A helical minibinder for a Pseudomonadota chitinase

A phenylalanine next to a proline, in a loop of a chitinase from Pseudomonadota, is the landmark of this target site. The starting design, a 73-residue minibinder, meets it with side chains from both of its helices.

Target sequence: MTPEWSRPEKIDTIGEREKPVSIDTTPDERRALAGRFRLLAVDALSAELVVRRDAAGILVTGTVRGSVVQPCSVTGDPVPAKVDEPVALRFVEPSTHGGDEEIELSEDSLDTIEIEGGTIDLGEAAAETMALSLDPFPRSPNAATVLKEAGVISEDEARPLGALAGLKAKLEGKG

Starting binder: PARIVLRRLERAFEGMRELLRELYAAARGIKDPELRERLMRRLENSWERFEEFYEFKRRIFLRRRRRERRRRR

The predicted pose of the binder on its target:
Amino acid sequence: MTPEWSRPEKIDTIGEREKPVSIDTTPDERRALAGRFRLLAVDALSAELVVRRDAAGILVTGTVRGSVVQPCSVTGDPVPAKVDEPVALRFVEPSTHGGDEEIELSEDSLDTIEIEGGTIDLGEAAAETMALSLDPFPRSPNAATVLKEAGVISEDEARPLGALAGLKAKLEGKG
Amino acid sequence: PARIVLRRLERAFEGMRELLRELYAAARGIKDPELRERLMRRLENSWERFEEFYEFKRRIFLRRRRRERRRRR
Repeated sequence: MTPEWSRPEKIDTIGEREKPVSIDTTPDERRALAGRFRLLAVDALSAELVVRRDAAGILVTGTVRGSVVQPCSVTGDPVPAKVDEPVALRFVEPSTHGGDEEIELSEDSLDTIEIEGGTIDLGEAAAETMALSLDPFPRSPNAATVLKEAGVISEDEARPLGALAGLKAKLEGKG
Repeated sequence: PARIVLRRLERAFEGMRELLRELYAAARGIKDPELRERLMRRLENSWERFEEFYEFKRRIFLRRRRRERRRRR
């Protein structure tokens, strides 16, 4: 299955020297990503990355930035969201023998992805970082008003909806 | 690490499921039948999108954590 935003890098071209890589999306790729992640739109999505090999594998760091539109969980109305997320990943060779004994530095551990087919896909990595960052319960400013006008919640109950959104973020734990 | 993040994701989603259940139950008590049906349909659609959103996040997260599940010597 080919990722919607595919930017493969062959691992045999990646050395210990830092390699800056800048990637952007086309309109077709943004439409496909919107479909994949159940978004109303992806208006912009790009990443600025640095790739290098280290003792533990291939390190990918940088930032994914963009603008998306999510549907409000209550109303379905458009909820714009900015994406400005760090990328911090390590790609490692699949372990078919032995184990993961070389993971002794896990205190500063990064998310780890197994390399498939001798390539890493920087676009897919950035797209997943974006998707993981998105609010699973997006709300429009109008959400509490709609619930109040429908008689589902009282005016007093509508006031703490912002506090509820804070609780949701706290429970999601951004680490 | 990864296991802690997954548990936090699961707890957050369960909290949101409870919220949606409460809103749906309250909406069922709306006396205006046209308004009741419209809001209940919106909440049902939001429930479906919420579950799909949870599943794709979980799938991505598990793929990124595959290496760490091997804790053997």

All structures here are models, and every effect on binding comes from a computed interface score, not a measurement. Each step applies script-chosen substitutions to the running best, initially the starting design. Residues belong to the binder unless marked as the target's.

Step 1. What does A26R/Y54F/F56I/R67A do? A26 grazes target V152, Y54 has no lasting contact, F56 rests on target F37, and R67 lies against target T112. Result: The variant ranks higher and becomes the running best. R26 packs against target V152, hydrogen-bonds to its backbone and forms a salt bridge with target E157. I56 keeps the contact with target F37, while A67 only brushes the target. The new arginine is the likeliest contributor, though it is not tested alone.

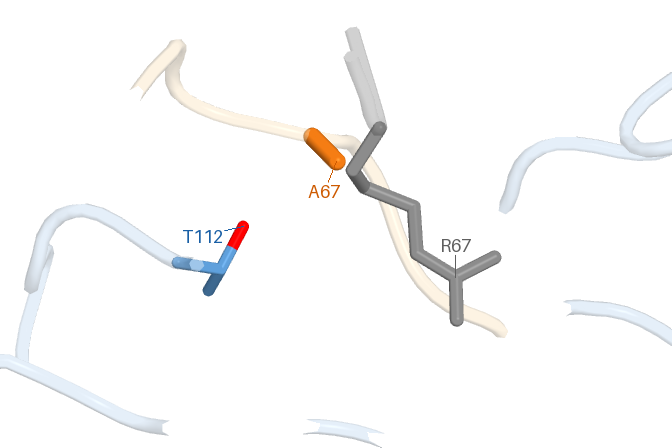
R67A near target T112, with the old binder overlaid on the new pose, the old side chain gray, the new one orange and the target blue. Throughout, dashed lines are the polar contacts of just the one model drawn; the text counts only contacts that most of the models share.

Step 2. How does R70M fare, replacing an arginine that just reaches target E101? Result: The ranking is about level, and the running best stands. M70 has no stable partner, suggesting that this position contributes little.

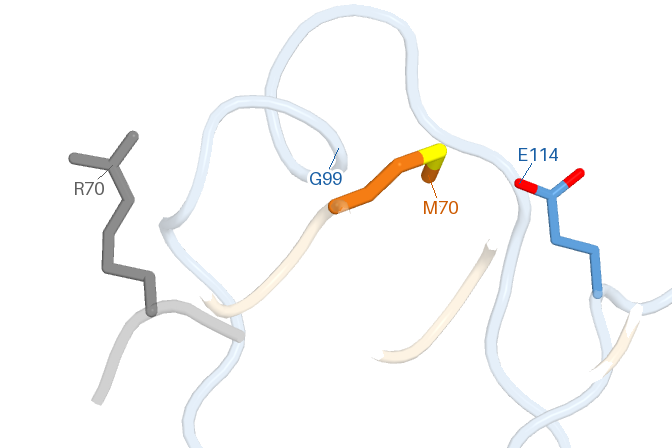
R70M with target G99 and E114, the old binder overlaid on the new pose.

Step 3. What follows from L20I/E52D/K57E/R70M? L20 contacts target F137, E52 pairs with target R38, and R70 skims target E101. K57 lies on target L132 and hydrogen-bonds to the backbone of target L134. Result: The set is predicted to diminish binding greatly and is dropped. No reliable pose emerges. K57E is a plausible cause, since glutamate cannot donate a hydrogen bond to a backbone carbonyl, but its effect is not isolated.

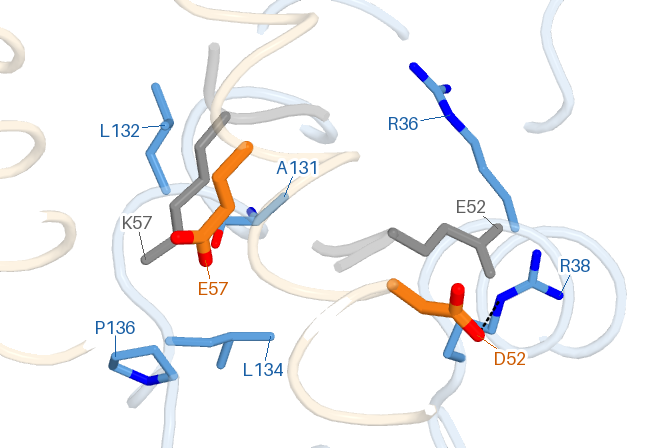
K57E and E52D with target R38, A131, L132 and L134.

Step 4. Where does L23I/R63L rank, given that L23 leans on target L147 and R63 forms a salt bridge with target E128? Result: It ranks far lower and is discarded. The binder cannot be placed with confidence. Leucine cannot keep the salt bridge, and isoleucine branches closer to the helix backbone than the leucine it replaces, so either could be responsible.

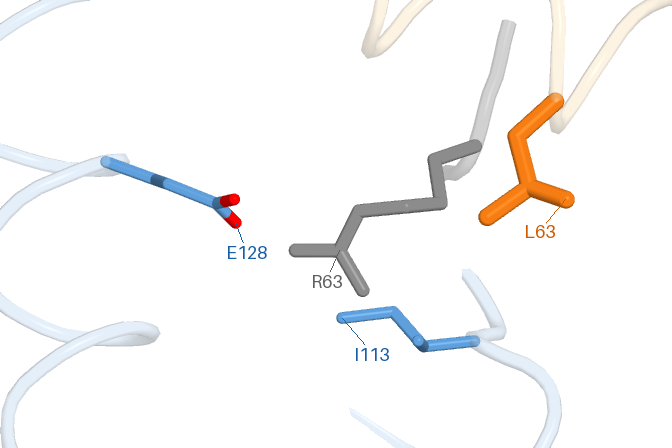
R63L with target I113 and E128, the variant overlaid on the earlier pose.

Step 5. What happens with S46V/E48D/R49Q/R70L? S46 hydrogen-bonds to the backbone of target S73, R49 rests on target P71, E48 has no regular partner, and R70 grazes target E101. Result: This variant is far inferior by the score and is set aside. Its pose is uncertain. Losing the serine hydroxyl or the long arginine may matter, as may the poorer helix-forming tendency of valine and aspartate.

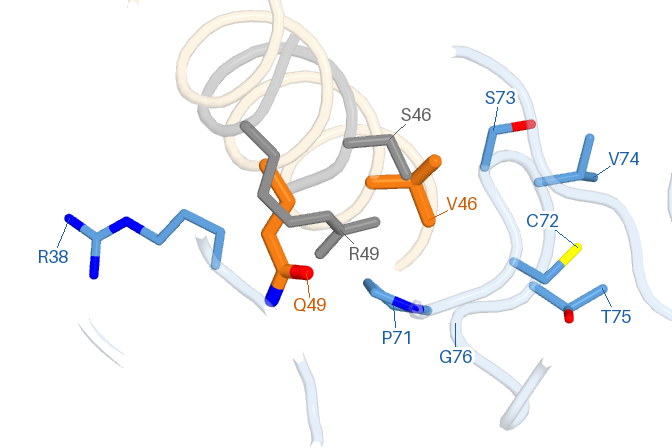
S46V and R49Q with target P71, C72, S73 and V74.

Step 6. Does F61W, which enlarges a ring lying against target L132, alter the prediction? Result: Predicted binding is essentially unchanged, so F61 stays. W61 makes no persistent contact, while R64 picks up one with target D111. The ring's contact appears dispensable, or its loss is offset.

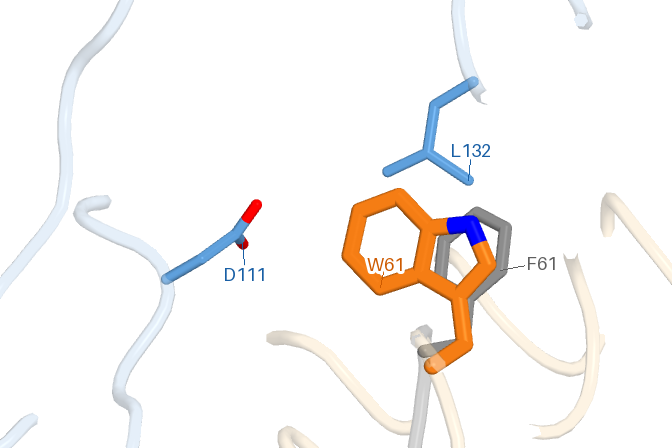
F61W with target D111 and L132.

Step 7. How does E52K/K57R compare? E52 is salt-bridged to target R38, and K57 touches target L132 while bonding to the backbone of target L134. Result: The two designs rank about equally, and the running best is retained. K52 puts a positive charge beside target R38, whereas R57 hydrogen-bonds to the backbones of target A131 and L134. The first helix also gains contacts with target L167 and L171. Gains and losses may cancel, or each may be small.

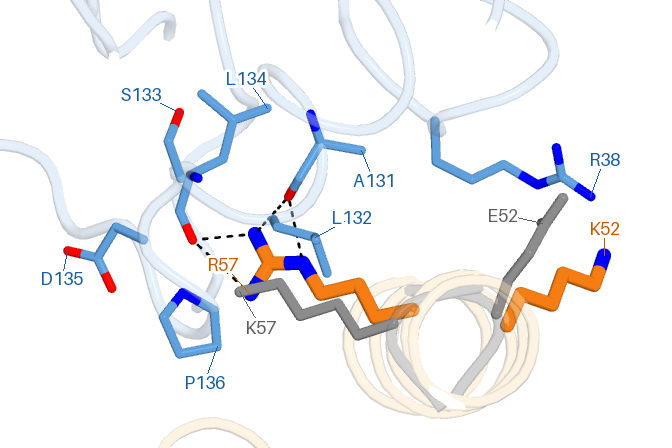
K57R and E52K with target R38, A131, L132 and L134.

Step 8. What about K57Q alone, replacing the same lysine beside target L132 and L134? Result: It is predicted to boost binding and is carried forward. Q57 hydrogen-bonds to the backbones of target A131 and L134. The pose shifts, bringing L20 onto target V74 and letting R42 bond to the backbone of target T75 and pair with target D77. A neutral amide may suit this stretch of backbone better than a charged group, although the gain could also come from the shift.

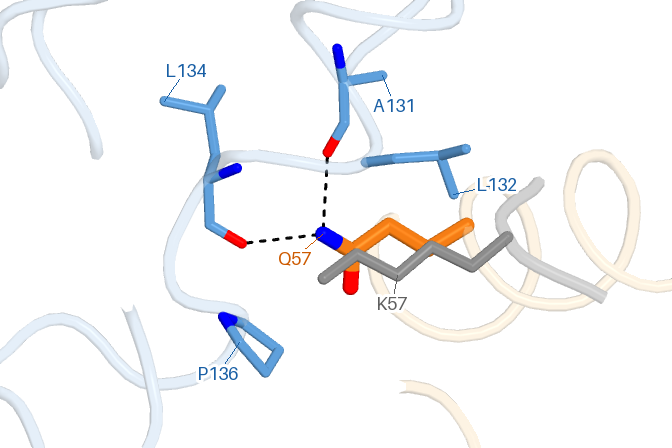
K57Q with target A131, L132, L134 and P136.

Step 9. What is the effect of R3M/L19I/R42K/E52Y? R3 and L19 lightly touch target E107 and R139 respectively, R42 engages target T75 and D77, and E52 pairs with target R38. Result: The design ranks far lower and is not kept. With no dependable pose, the cause is unclear. Lysine may be unable to bridge both partners of R42, and tyrosine brings bulk to position 52.

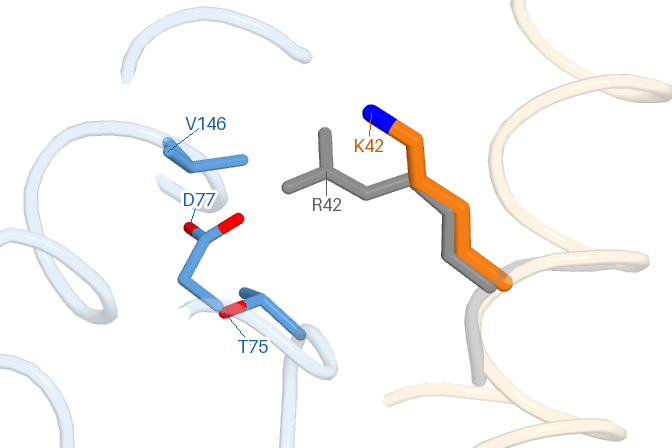
R42K with target T75, D77 and V146, the variant overlaid on the earlier pose.

Step 10. How does F50V/R72M turn out, when F50 sits against target F137 and R72 only skims target E102? Result: The pair is superior by the score and joins the running best. V50 touches target S73 as well as F137, and M72 has no steady partner. M16 gains target S73, L39 gains target V152, and R49 bonds to the backbone of target C72, while some other packing on target S73 and V74 is lost. The smaller side chain may let the helices settle differently, but the two substitutions are not separated.

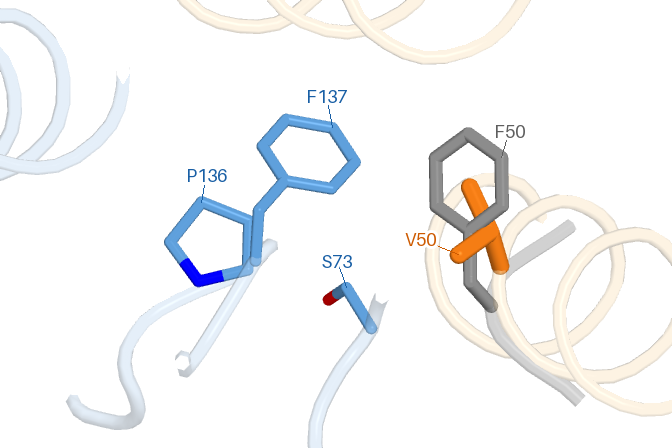
F50V with target S73, P136 and F137.

Step 11. What comes of L20Y/L43I/I60A/A67E? I60 nestles against target E128 and L132. L20 grazes target S73 and V74, L43 grazes target V74, and A67 grazes target S106 and L110. Result: Binding is predicted to diminish sharply, and the set is rejected. No trustworthy pose is found. Alanine may leave a gap at position 60, or tyrosine may crowd position 20.

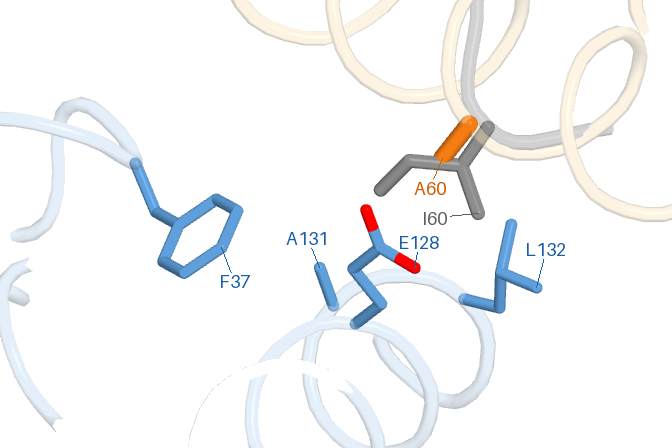
I60A with target F37, E128 and L132, the variant overlaid on the earlier pose.

Step 12. Does I4Y/E68N move the ranking? I4 has no consistent target contact, and E68 lies against target S109. Result: The score hardly moves, and neither substitution is adopted. Y4 remains unengaged and N68 just brushes target D111, as might be expected of peripheral positions.

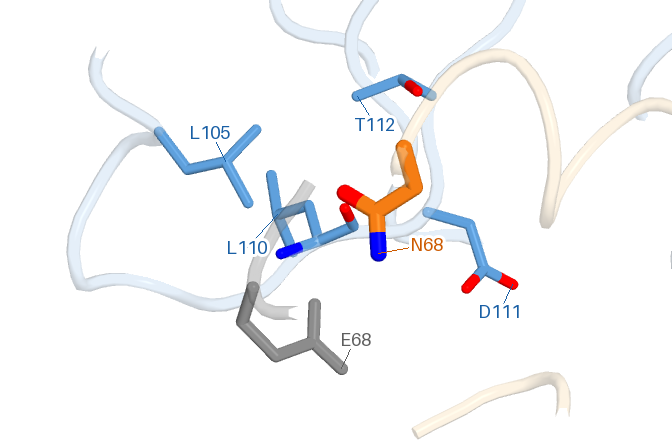
E68N with target L110, D111 and T112, the old binder overlaid on the new pose.

Step 13. How is S46N/F53Y received? S46 now touches target V74 and bonds to its backbone, while F53 rests on target L134 and P136. Result: The variant is inferior by the score, so the running best holds. N46 bonds to the backbones of target V74 and T75, but Y53 keeps only target P136. Q57 loses its hold on target L134 and P136, and R49 its bond to target C72. The added hydroxyl may disturb a snug nonpolar fit, though N46 could share the blame.

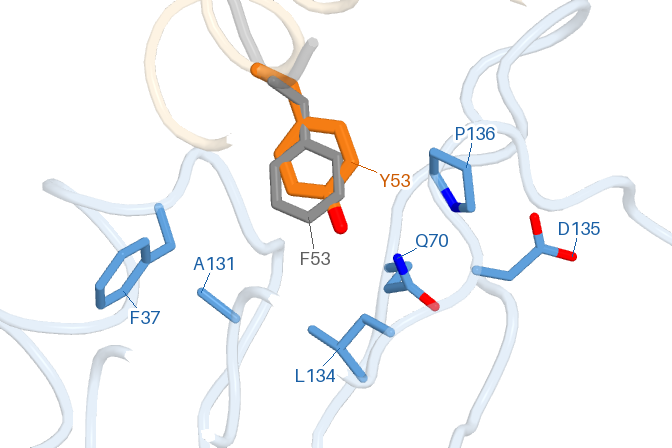
F53Y with target F37, Q70, L134 and P136.

Step 14. What does L39W/E51K bring, where L39 touches target V152 and E51 has no stable contact? Result: It ranks higher and takes over as the running best. W39 spreads across target V146, L147, A150 and V152, and M16 gains target R139, although R26 loses its hydrogen bond and I30 its packing at target V152. K51 finds no partner, so fuller coverage of the hydrophobic patch is the likelier explanation, with a charge effect still possible.

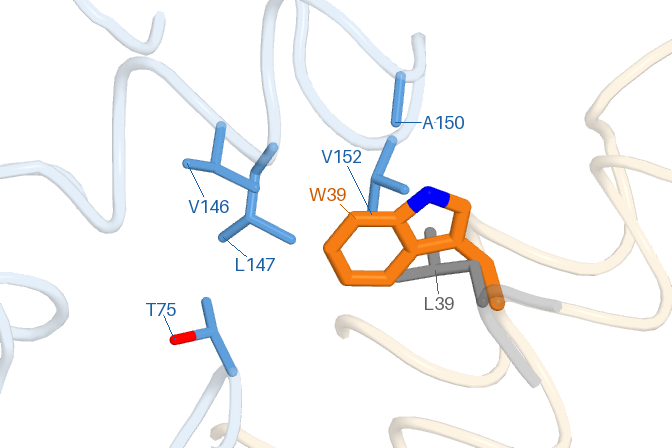
L39W with target V146, L147, A150 and V152.

Step 15. What happens on making R64W? R64 lies among target L89, D111, I113 and L132, pairs with target E128, and hydrogen-bonds to target T129 and the backbone of target A125. Result: The score shows a near tie, and R64 is retained. W64 preserves the packing and hydrogen-bonds to target E128, while A67 gains target I113. The broad ring may compensate for the lost polar contacts.

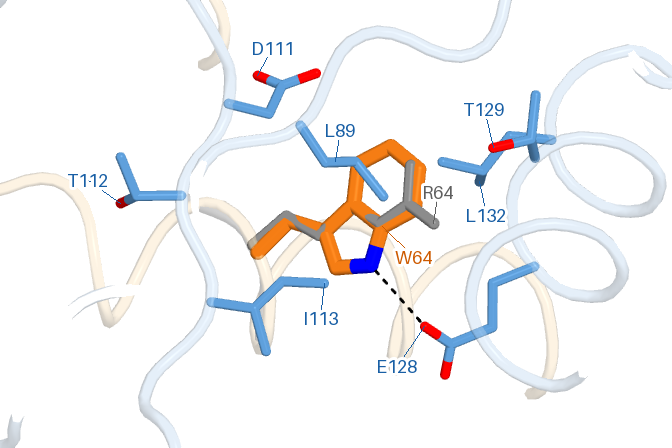
R64W with target L89, I113, E128, T129 and L132.

Step 16. How does E52D fare alone, shortening the side chain that packs and pairs with target R38? Result: Predicted binding stays much the same, and E52 remains. D52 keeps both interactions, so either length seems to serve. This suggests that E52D was not the main problem in step 3.

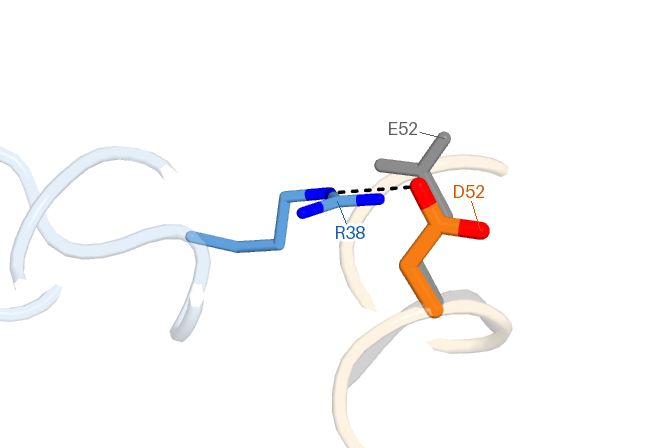
E52D beside target R38.

Step 17. Where does L23Y land, replacing a leucine in contact with target L147, V152 and L171? Result: It ranks alongside the running best and is not taken up. Y23 keeps target L147 and V152 and exchanges target L171 for V74 and I153. R26 regains its bond to target V152, while M16 loses target R139. The ring appears to redistribute contacts without a net benefit.

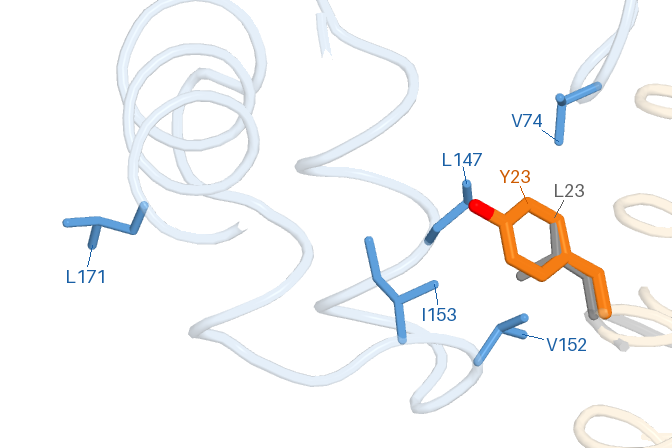
L23Y with target V74, L147, V152, I153 and L171.

Step 18. What does A12P/F13I/R26H/E68A do? A12 and F13 both touch target F137, R26 engages target V152 and E157, and E68 sits near the like charge of target D111. Result: The variant is far inferior by the score and is discarded. P12 and I13 still touch target F137, H26 trades the salt bridge with target E157 for a hydrogen bond, and A68 has no steady contact. L9 loses target P136 and F137, and Q57 loses target P136. Proline may distort the first helix, although the lost ring and salt bridge could also contribute.

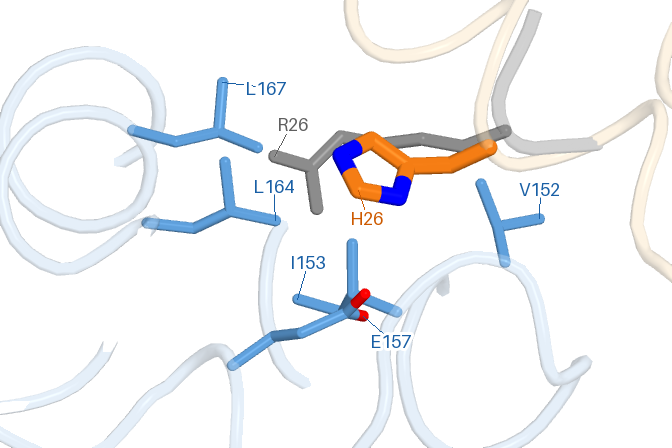
R26H with target V152, I153 and E157.

The best design overall comes from step 14 and carries A26R/L39W/F50V/E51K/Y54F/F56I/K57Q/R67A/R72M. It ranks far higher than the start, and its interface is predicted with confidence.

Final binder: PARIVLRRLERAFEGMRELLRELYARARGIKDPELRERWMRRLENSWERVKEFFEIQRRIFLRRRRAERRRMR

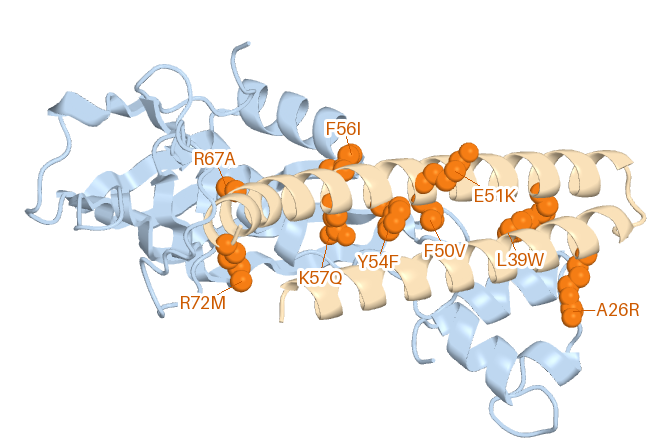
The final complex, with the target pale blue, the binder pale orange and the side chains that differ from the start as orange spheres.

What does this target want from a binder? The predictions favor nonpolar side chains around target P136 and F137, supplied by binder L9, A12, F13, M16, V50 and F53, with a small one sufficient at position 50. The target patch of V146, L147, A150 and V152 suits a broad aromatic at binder position 39, supported by leucine or tyrosine at 23. Binder I56 and I60 cover target F37 and L132.

Among polar contacts, the predictions favor glutamine at 57, facing the backbone of target A131 and L134; this is the only gain traced to a single substitution. Binder S46 bonds to the backbone of target V74, and arginines at 26, 42 and 63 meet target E157, D77 and E128 respectively. Position 52 accepts either acid, position 64 accepts arginine or tryptophan, and positions 4 and 70 seem to matter little.

The warnings are less certain because each comes from combined substitutions. The predictions disfavor designs with an acid at 57, proline within the first helix, alanine at 60, asparagine at 46 together with tyrosine at 53, or replacements for the arginines at 26, 42 and 63.